The target was a response regulator transcription factor from Streptomyces cyaneofuscatus.

Target sequence: MTNGSPVEGQGDREIPDLNLLTKREKEVLSLLPGAKADRLLARQLGISERTLRAHITSIKRKLGYRSRIEVTIAADRHQRGSSHPA

Starting nanobody (VHH), numbered sequentially along the chain: QVKLQESGGGLVQPGESLTLSCAVSVRLYGFFQMGWYRQAPGKQREMVASIMGFDVLDYLDSVKGRFTVSRDNTKNTVKLQMNSLKPEDTAIYYCNAKRLEGDEVYDYWGQGTQVTVSS

The predicted pose of the binder on its target:
């Protein structure tokens, strides 16, 4: 629970530069928190697993995250709050 | 148990507007996609409008510019604003929400609400 800090998160608060992402990358980001397996995500999006992993790599690079886990946590927090709650 | 309940359907004349609302019995953040489908007599159900996370919106071509989908996470509702209605928009409109559980995608559907645009 946070009180509206101005300090940028290291992947644990909000996603600062969503404008950098393509529509497809945003769709991938939407699914990451709920998914257990890349096969399920790729099937839902109608793409190959290789293409899915390329999108995840691009998301990591564009948003400055070092790991898929960091990206997933950031996406989950954004979806649960839609906006910074405090 | 997840329940979806539509409201706001009715009979209108061409050019009029309706707002459909979908009340969801659980918080919305667990669903990766929410939206509206419709089914006219003798036709297959078709996607009308959907919203995913990060403001990703998708619309059936024939409703673009006339319909707007939105959600309100604090009220657990999904809405469809339908402007400039045409007789071709006559259908049963269904709220839909999709969630990942385990290795499966689960679709949840409302019972539907009738929209009739007189000809």
């Amino acid at each position: 629970m946070t009180n509206g800090s101005p300090v940028e998160g290291q992947g644990d608060r909000e996603i600062p530069d969503l404008n950098l992402l393509t529509k497809r990358e945003k769709e991938v980001l939407s699914l990451l928190p709920g998914a257990k397996a890349d096969r399920l995500l790729a099937r839902q999006l109608g793409i190959s697993e290789r293409t899915l992993r390329a999108h995840i790599t691009s998301i990591k690079r564009k948003l400055g995250y070092r790991s898929r886990i960091e990206v997933t946590i950031a996406a989950d927090r954004h979806q649960r709050g839609s906006s910074h709650p405090a | 148990q997840v329940k979806l309940q539509e409201s706001g359907g009715g009979l209108v004349q061409p050019g009029e507007s309706l707002t459909l609302s979908c009340a969801v019995s659980v918080r919305l953040y667990g669903f990766f996609q929410m939206g509206w489908y419709r089914q006219a007599p003798g036709k297959q159900r078709e996607m009308v409008a959907s919203i995913m996370g990060f403001d990703v919106l998708d619309y059936l071509d024939s409703v673009k510019g006339r319909f707007t989908v939105s959600r309100d996470n604090t009220k657990n509702t999904v809405k469809l604003q339908m402007n400039s209605l045409k007789p071709e928009d006559t259908a049963i409109y269904y709220c839909n929400a999709k969630r990942l559980e385990g290795d499966e995608v689960y679709d949840y559907w409302g019972q539907g609400t009738q929209v009739t645009v007189s000809s």

All structures and binding effects described here are computed predictions, and none of the binders was made or tested.

## Trial 1

L57W+L100Y was predicted to bind far more weakly than the starting design and was discarded. In the binder, CDR2 residue L57 had only grazed target K23, whereas CDR3 residue L100 had packed against target G34, A35 and L40. The variant could not be placed reliably on the target. Both edits added aromatic bulk, and their effects could not be separated.

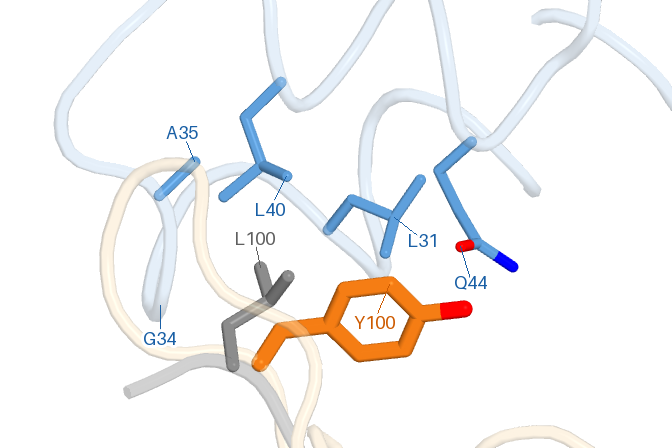
L100Y laid onto the earlier pose near target G34, A35 and L40, with the old side chain gray, the new one orange and target residues blue. Only one of the repeated predictions is pictured each time, with dashes for its possible hydrogen bonds; the text counts only contacts that most of the models share.

## Trial 2

L100F alone also gave much lower predicted affinity and was dropped. The leucine's packing against target G34, A35 and L40 gave way to an uncertain binding mode. Since phenylalanine is also hydrophobic, the likely problem was shape: a rigid ring may not fit where branched leucine did.

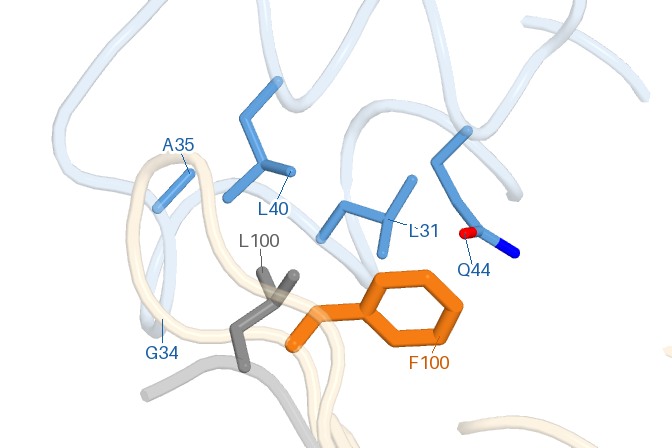
L100F laid onto the earlier pose near target G34, A35 and L40.

## Trial 3

Y29F was predicted to bind more tightly and became the best design so far. The CDR1 tyrosine had packed against target R80, while the phenylalanine only brushed target S83. Nearby, binder G30 gained a backbone hydrogen bond to target S83, and binder F31 gained packing against target P33 and D76. Binder F32 lost its packing on target L31 and Q44, as did binder L100 on target G34. Removing the hydroxyl seemed to let the loop settle differently, benefiting its neighbours.

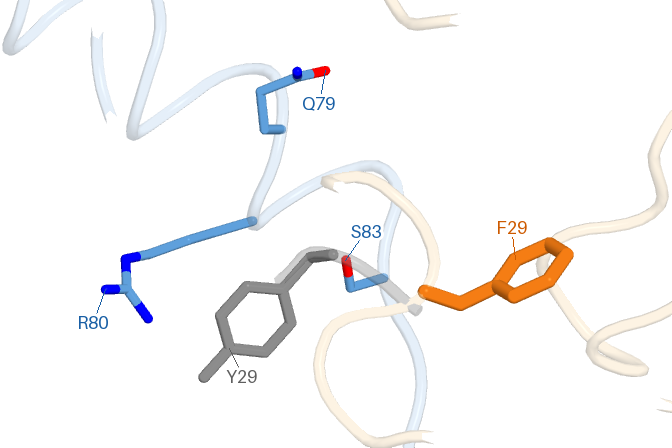
Y29F with target Q79, R80 and S83.

## Trial 4

L57I left predicted binding essentially unchanged and was not kept. In the best design so far, this CDR2 residue hydrogen-bonded to target K23 through its backbone. Isoleucine preserved the bond, as might be expected of a similarly sized side chain at a main-chain contact.

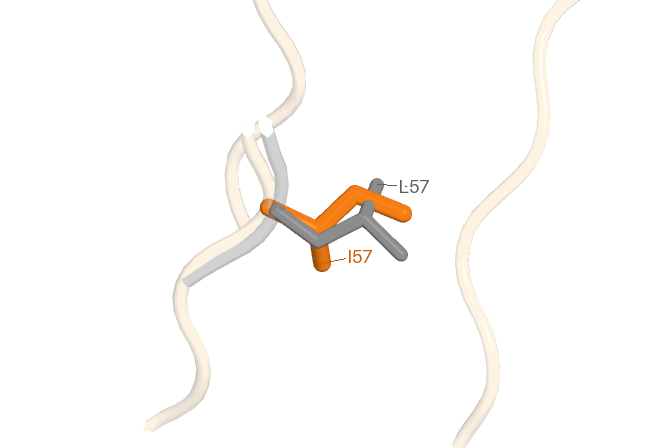
L57I, with no target residue close enough to be drawn.

## Trial 5

With G30L+G102I, predicted affinity fell sharply, and the pair was discarded. Both binder glycines had made backbone hydrogen bonds, G30 in CDR1 to target S83 and G102 in CDR3 to the main chain of target G34. No dependable complex emerged for the variant. Bulky side chains may have crowded these close approaches or restricted the loops, though either edit could have been responsible.

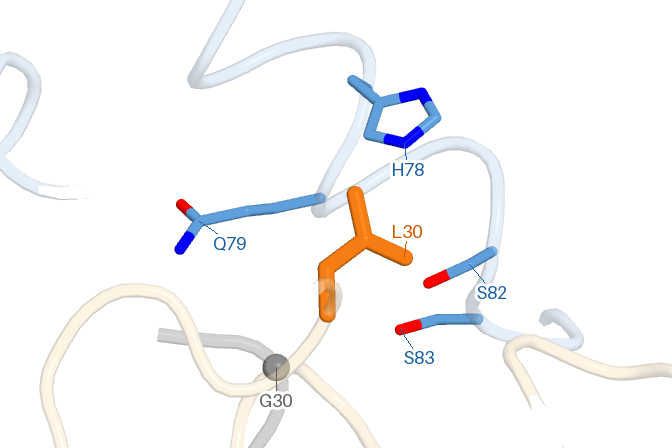
G30L with target H78, Q79, S82 and S83.

## Trial 6

L28E+G53A was expected to be a stronger binder and became the best design so far. In CDR1, L28 had lightly touched target R80 and S83, and the glutamate formed a salt bridge with R80. In CDR2, G53 had skimmed target S30 and Q79, and the alanine packed against Q79. Binder M52 lost its packing on target E27, and binder D103 lost its packing and salt bridge with target K36. Charge pairing and the added methyl group were both plausible contributors, but neither was tried alone.

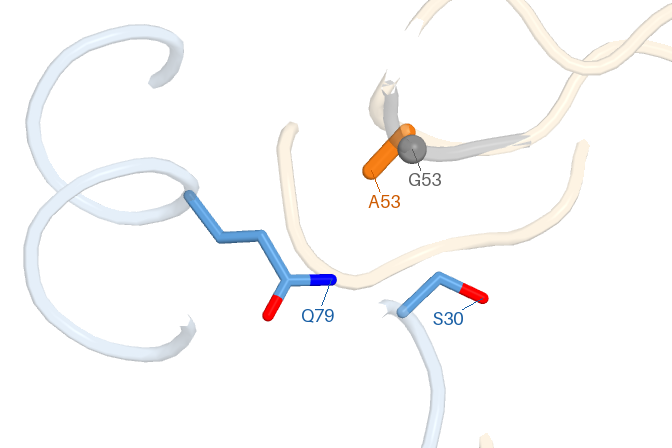
G53A with target S30 and Q79.

## Trial 7

Predicted binding was far weaker with F54Q, which was not retained. The CDR2 phenylalanine had nestled among target I15, L18, K26, L29, S30, A75 and H78, a largely hydrophobic pocket. With glutamine, the binder had no well-defined position on the target. A flexible, polar side chain was probably a poor substitute for the ring in this pocket.

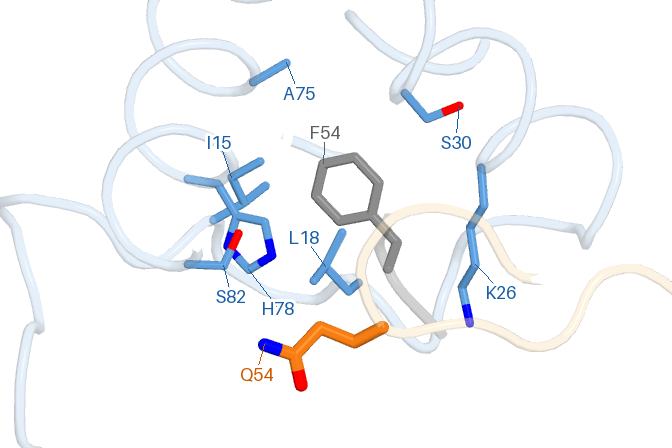
F54Q laid onto the earlier pose among target I15, L18, K26, A75 and H78.

## Trial 8

G30R was predicted to bind much more weakly and was set aside. The CDR1 glycine by then made only slight contact with target Q79, S82 and S83, yet replacing it left the complex poorly determined. As with G30L, the loop may have lacked room for a side chain or needed glycine's backbone freedom.

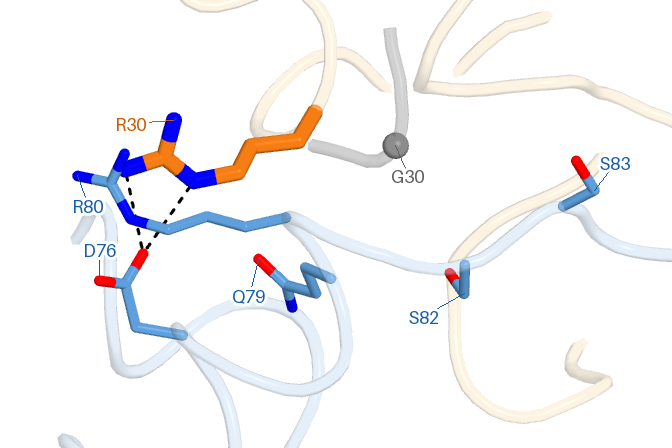
G30R with target Q79, R80, S82 and S83.

## Trial 9

M52R+D103E had lower predicted affinity and was dropped. Methionine in CDR2 had packed against target L31, whereas arginine merely brushed target S30 and L31. In CDR3, the aspartate's light contact with target K36 and L40 dwindled to L40 alone with glutamate. Trading hydrophobic packing for a charged group may have been costly, but the edit at 103 could also have contributed.

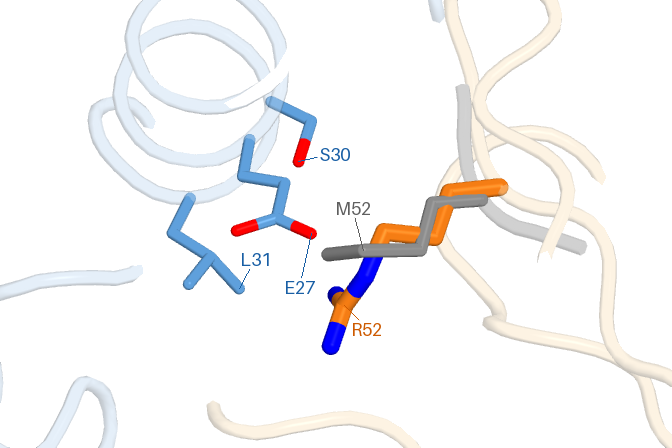
M52R with target E27, S30 and L31.

## Trial 10

G102H+D103S was expected to be a weaker binder and was not carried forward. Histidine kept the glycine's main-chain hydrogen bond to target G34 and added packing against target K36. Serine, unlike the aspartate, no longer reached K36 and only grazed target L40. Losing a negative charge near the lysine, or accommodating the ring in CDR3, may have outweighed the new packing.

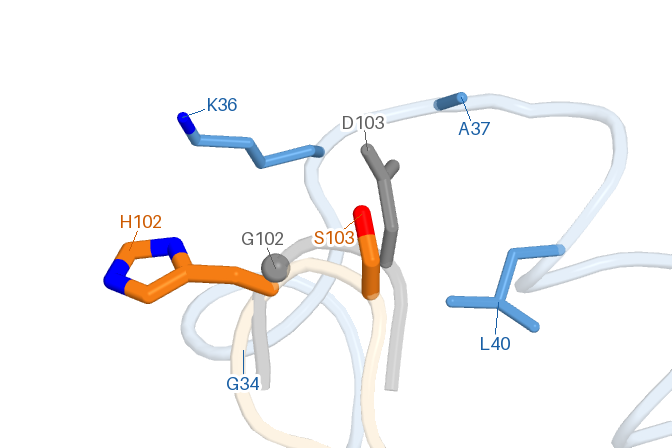
G102H+D103S with target G34, K36, A37 and L40.

## Trial 11

E101G made no appreciable difference to predicted affinity and was not adopted. Both the old and new CDR3 residues made marginal contact with target G34. Binder N73 gained packing on target S83, binder L100 packed on target G34, and binder G102 gained a main-chain hydrogen bond with target K36. The contacts did not explain why these gains brought no benefit.

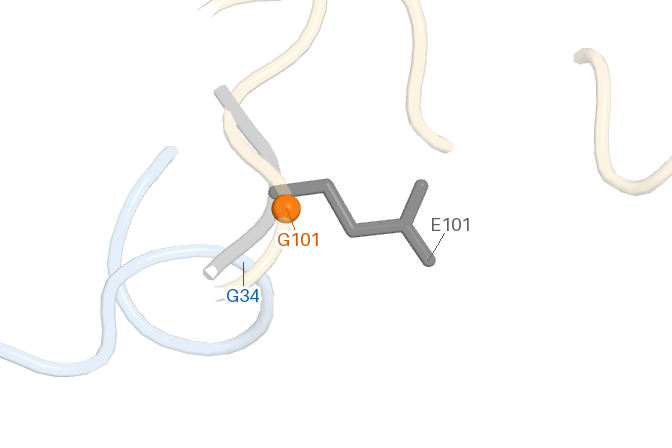
E101G with target G34.

## Trial 12

E28S+E101Q was predicted to bind about as tightly as the best design so far, which was retained. Serine gave up the glutamate's salt bridge to target R80 and only brushed target S83. Glutamine at binder position 101 remained in slight contact with target G34. The salt bridge therefore appeared dispensable, unless the second edit offset its loss.

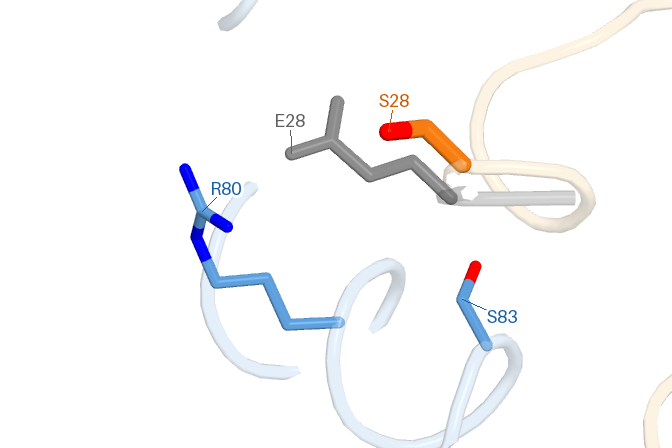
E28S with target R80 and S83.

## Trial 13

L57W+D103R lowered predicted affinity greatly and was discarded. Binder L57 had made a backbone hydrogen bond to target K23, and binder D103 had lain at the edge of target K36 and L40. The variant's placement was too uncertain to assign contacts. Arginine may have been repelled by K36, or tryptophan may have disturbed CDR2; neither was tried alone.

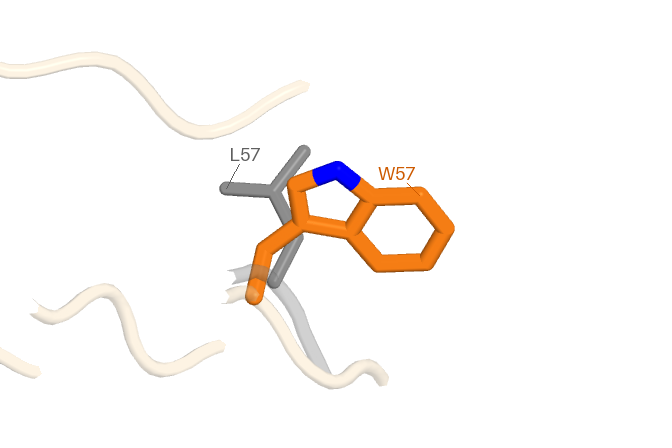
L57W, with no target residue close enough to be drawn.

## Trial 14

For V105H, predicted binding was weaker, so the valine stayed. This CDR3 residue had just reached target Q44, and histidine made no consistent contact with the target. So slight a loss hardly explained the result, although valine may have helped support the loop's shape.

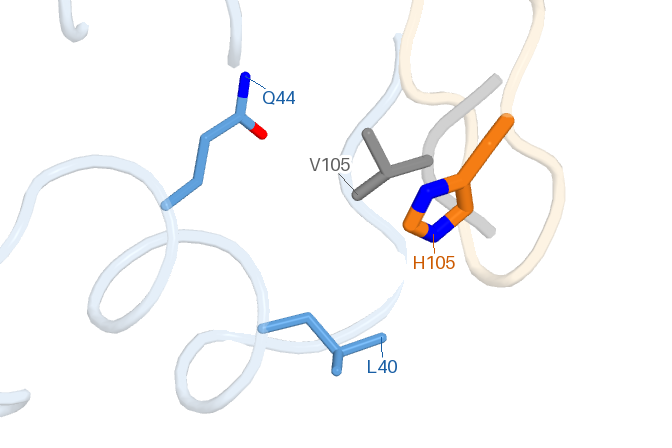
V105H with target L40 and Q44.

## Trial 15

G30S+F54M was expected to be a far weaker binder and was dropped. Binder G30 had lain lightly against target Q79, S82 and S83, while binder F54 had filled the pocket lined by target I15, L18, L29 and A75. No reliable binding mode was found. Methionine is hydrophobic but lacks the flat ring, and even serine may have been too restrictive at 30. Both positions had already fared badly in single edits, so either could have accounted for the loss.

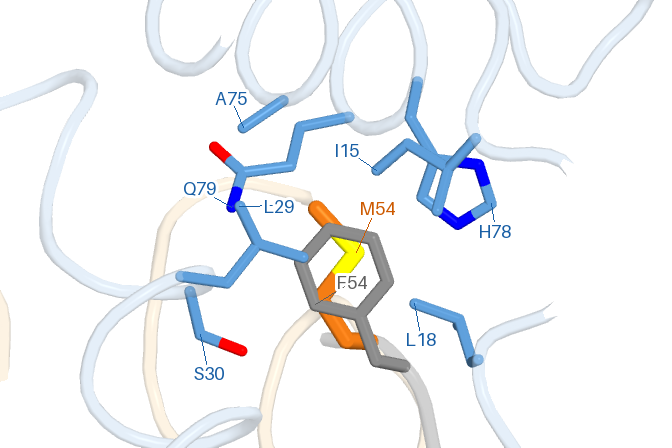
F54M among target I15, L18, L29, A75 and H78.

## Trial 16

Predicted affinity was higher with L57I+G102S, which became the best design so far. Both binder positions kept their backbone hydrogen bonds, 57 to target K23 and 102 to target G34. In CDR3, L100 gained packing against target L31 and G34, and D103 gained a main-chain hydrogen bond with target G34. A small serine may have steadied the loop without the bulk of isoleucine or histidine. The neutral result for L57I in an earlier design hinted at this, but G102S was never isolated.

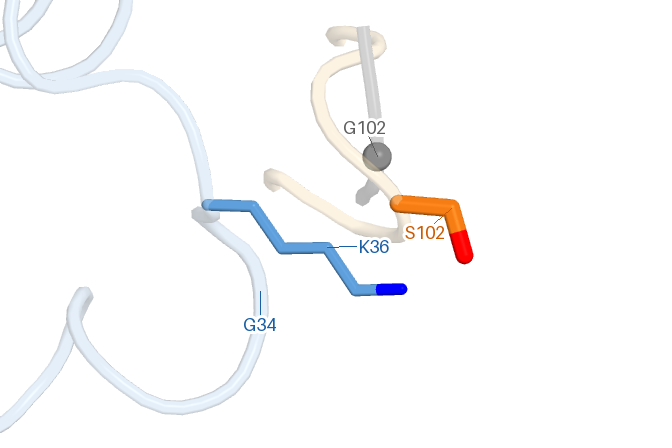
G102S with target G34 and K36.

## Trial 17

D103E was predicted to bind more weakly and was not kept. The CDR3 aspartate had shared a main-chain hydrogen bond with target G34, packed against target A35, K36 and L40, and hydrogen-bonded to the backbone of target K36 and A37. Glutamate only skimmed K36 and L40. Binder L100 also lost its packing on target L31 and G34 while gaining target L41. With charge unchanged, the extra methylene probably put the carboxylate out of register with the target loop.

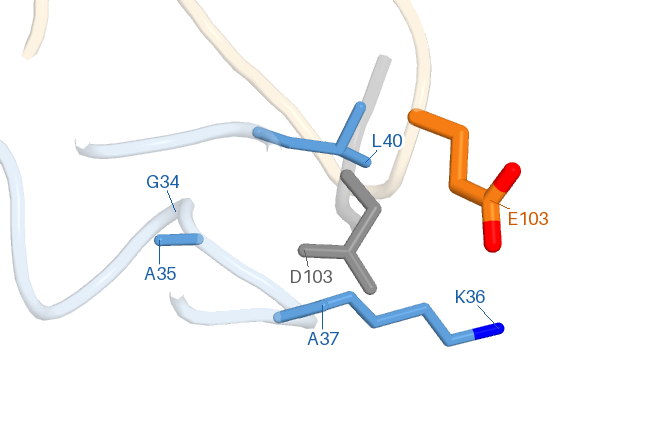
D103E with target G34, A35, K36, A37 and L40.

## Final design and target preferences

The best design overall came from trial 16 and carried L28E+Y29F+G53A+L57I+G102S. It was predicted to bind far more tightly than the starting design, with moderate confidence in the modelled interface.

Final sequence: QVKLQESGGGLVQPGESLTLSCAVSVREFGFFQMGWYRQAPGKQREMVASIMAFDVIDYLDSVKGRFTVSRDNTKNTVKLQMNSLKPEDTAIYYCNAKRLESDEVYDYWGQGTQVTVSS

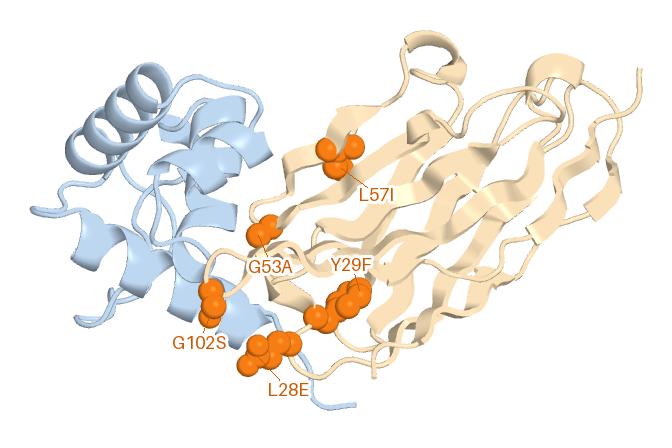
The final complex, with the target pale blue, the binder pale orange and side chains that differ from the start as orange spheres.

In binder CDR2, the predictions favored phenylalanine at 54, filling the hydrophobic pocket around target I15, L18, L29 and A75. The best design flanked it with M52 against target L31, a small A53 against target Q79, and V56 against target K23, K26 and E27. Target K23 also took a backbone hydrogen bond from binder position 57, where leucine or isoleucine served, and a salt bridge from binder D58, although that aspartate lay near the like-charged target E27.

In binder CDR1, they favored phenylalanine over tyrosine at 29 and glycine at 30, both hydrogen-bonding through the backbone to target S83, with F31 packed against target P33, D76, Q79 and R80. The salt bridge from binder E28 to target R80 appeared optional. In CDR3, they favored leucine at 100, a small residue at 102 and the short acidic aspartate at 103, fitted to the target loop from G34 to A37, along with valine at 105. Binder position 101 tolerated change.

Predicted binding was weaker in every variant that replaced binder G30, F54 or D103, or placed an aromatic ring at 100, making these the clearest changes to avoid. Arginine at 52, tryptophan at 57 and large residues at 102 also appeared only in variants predicted to bind more weakly, though always alongside another edit.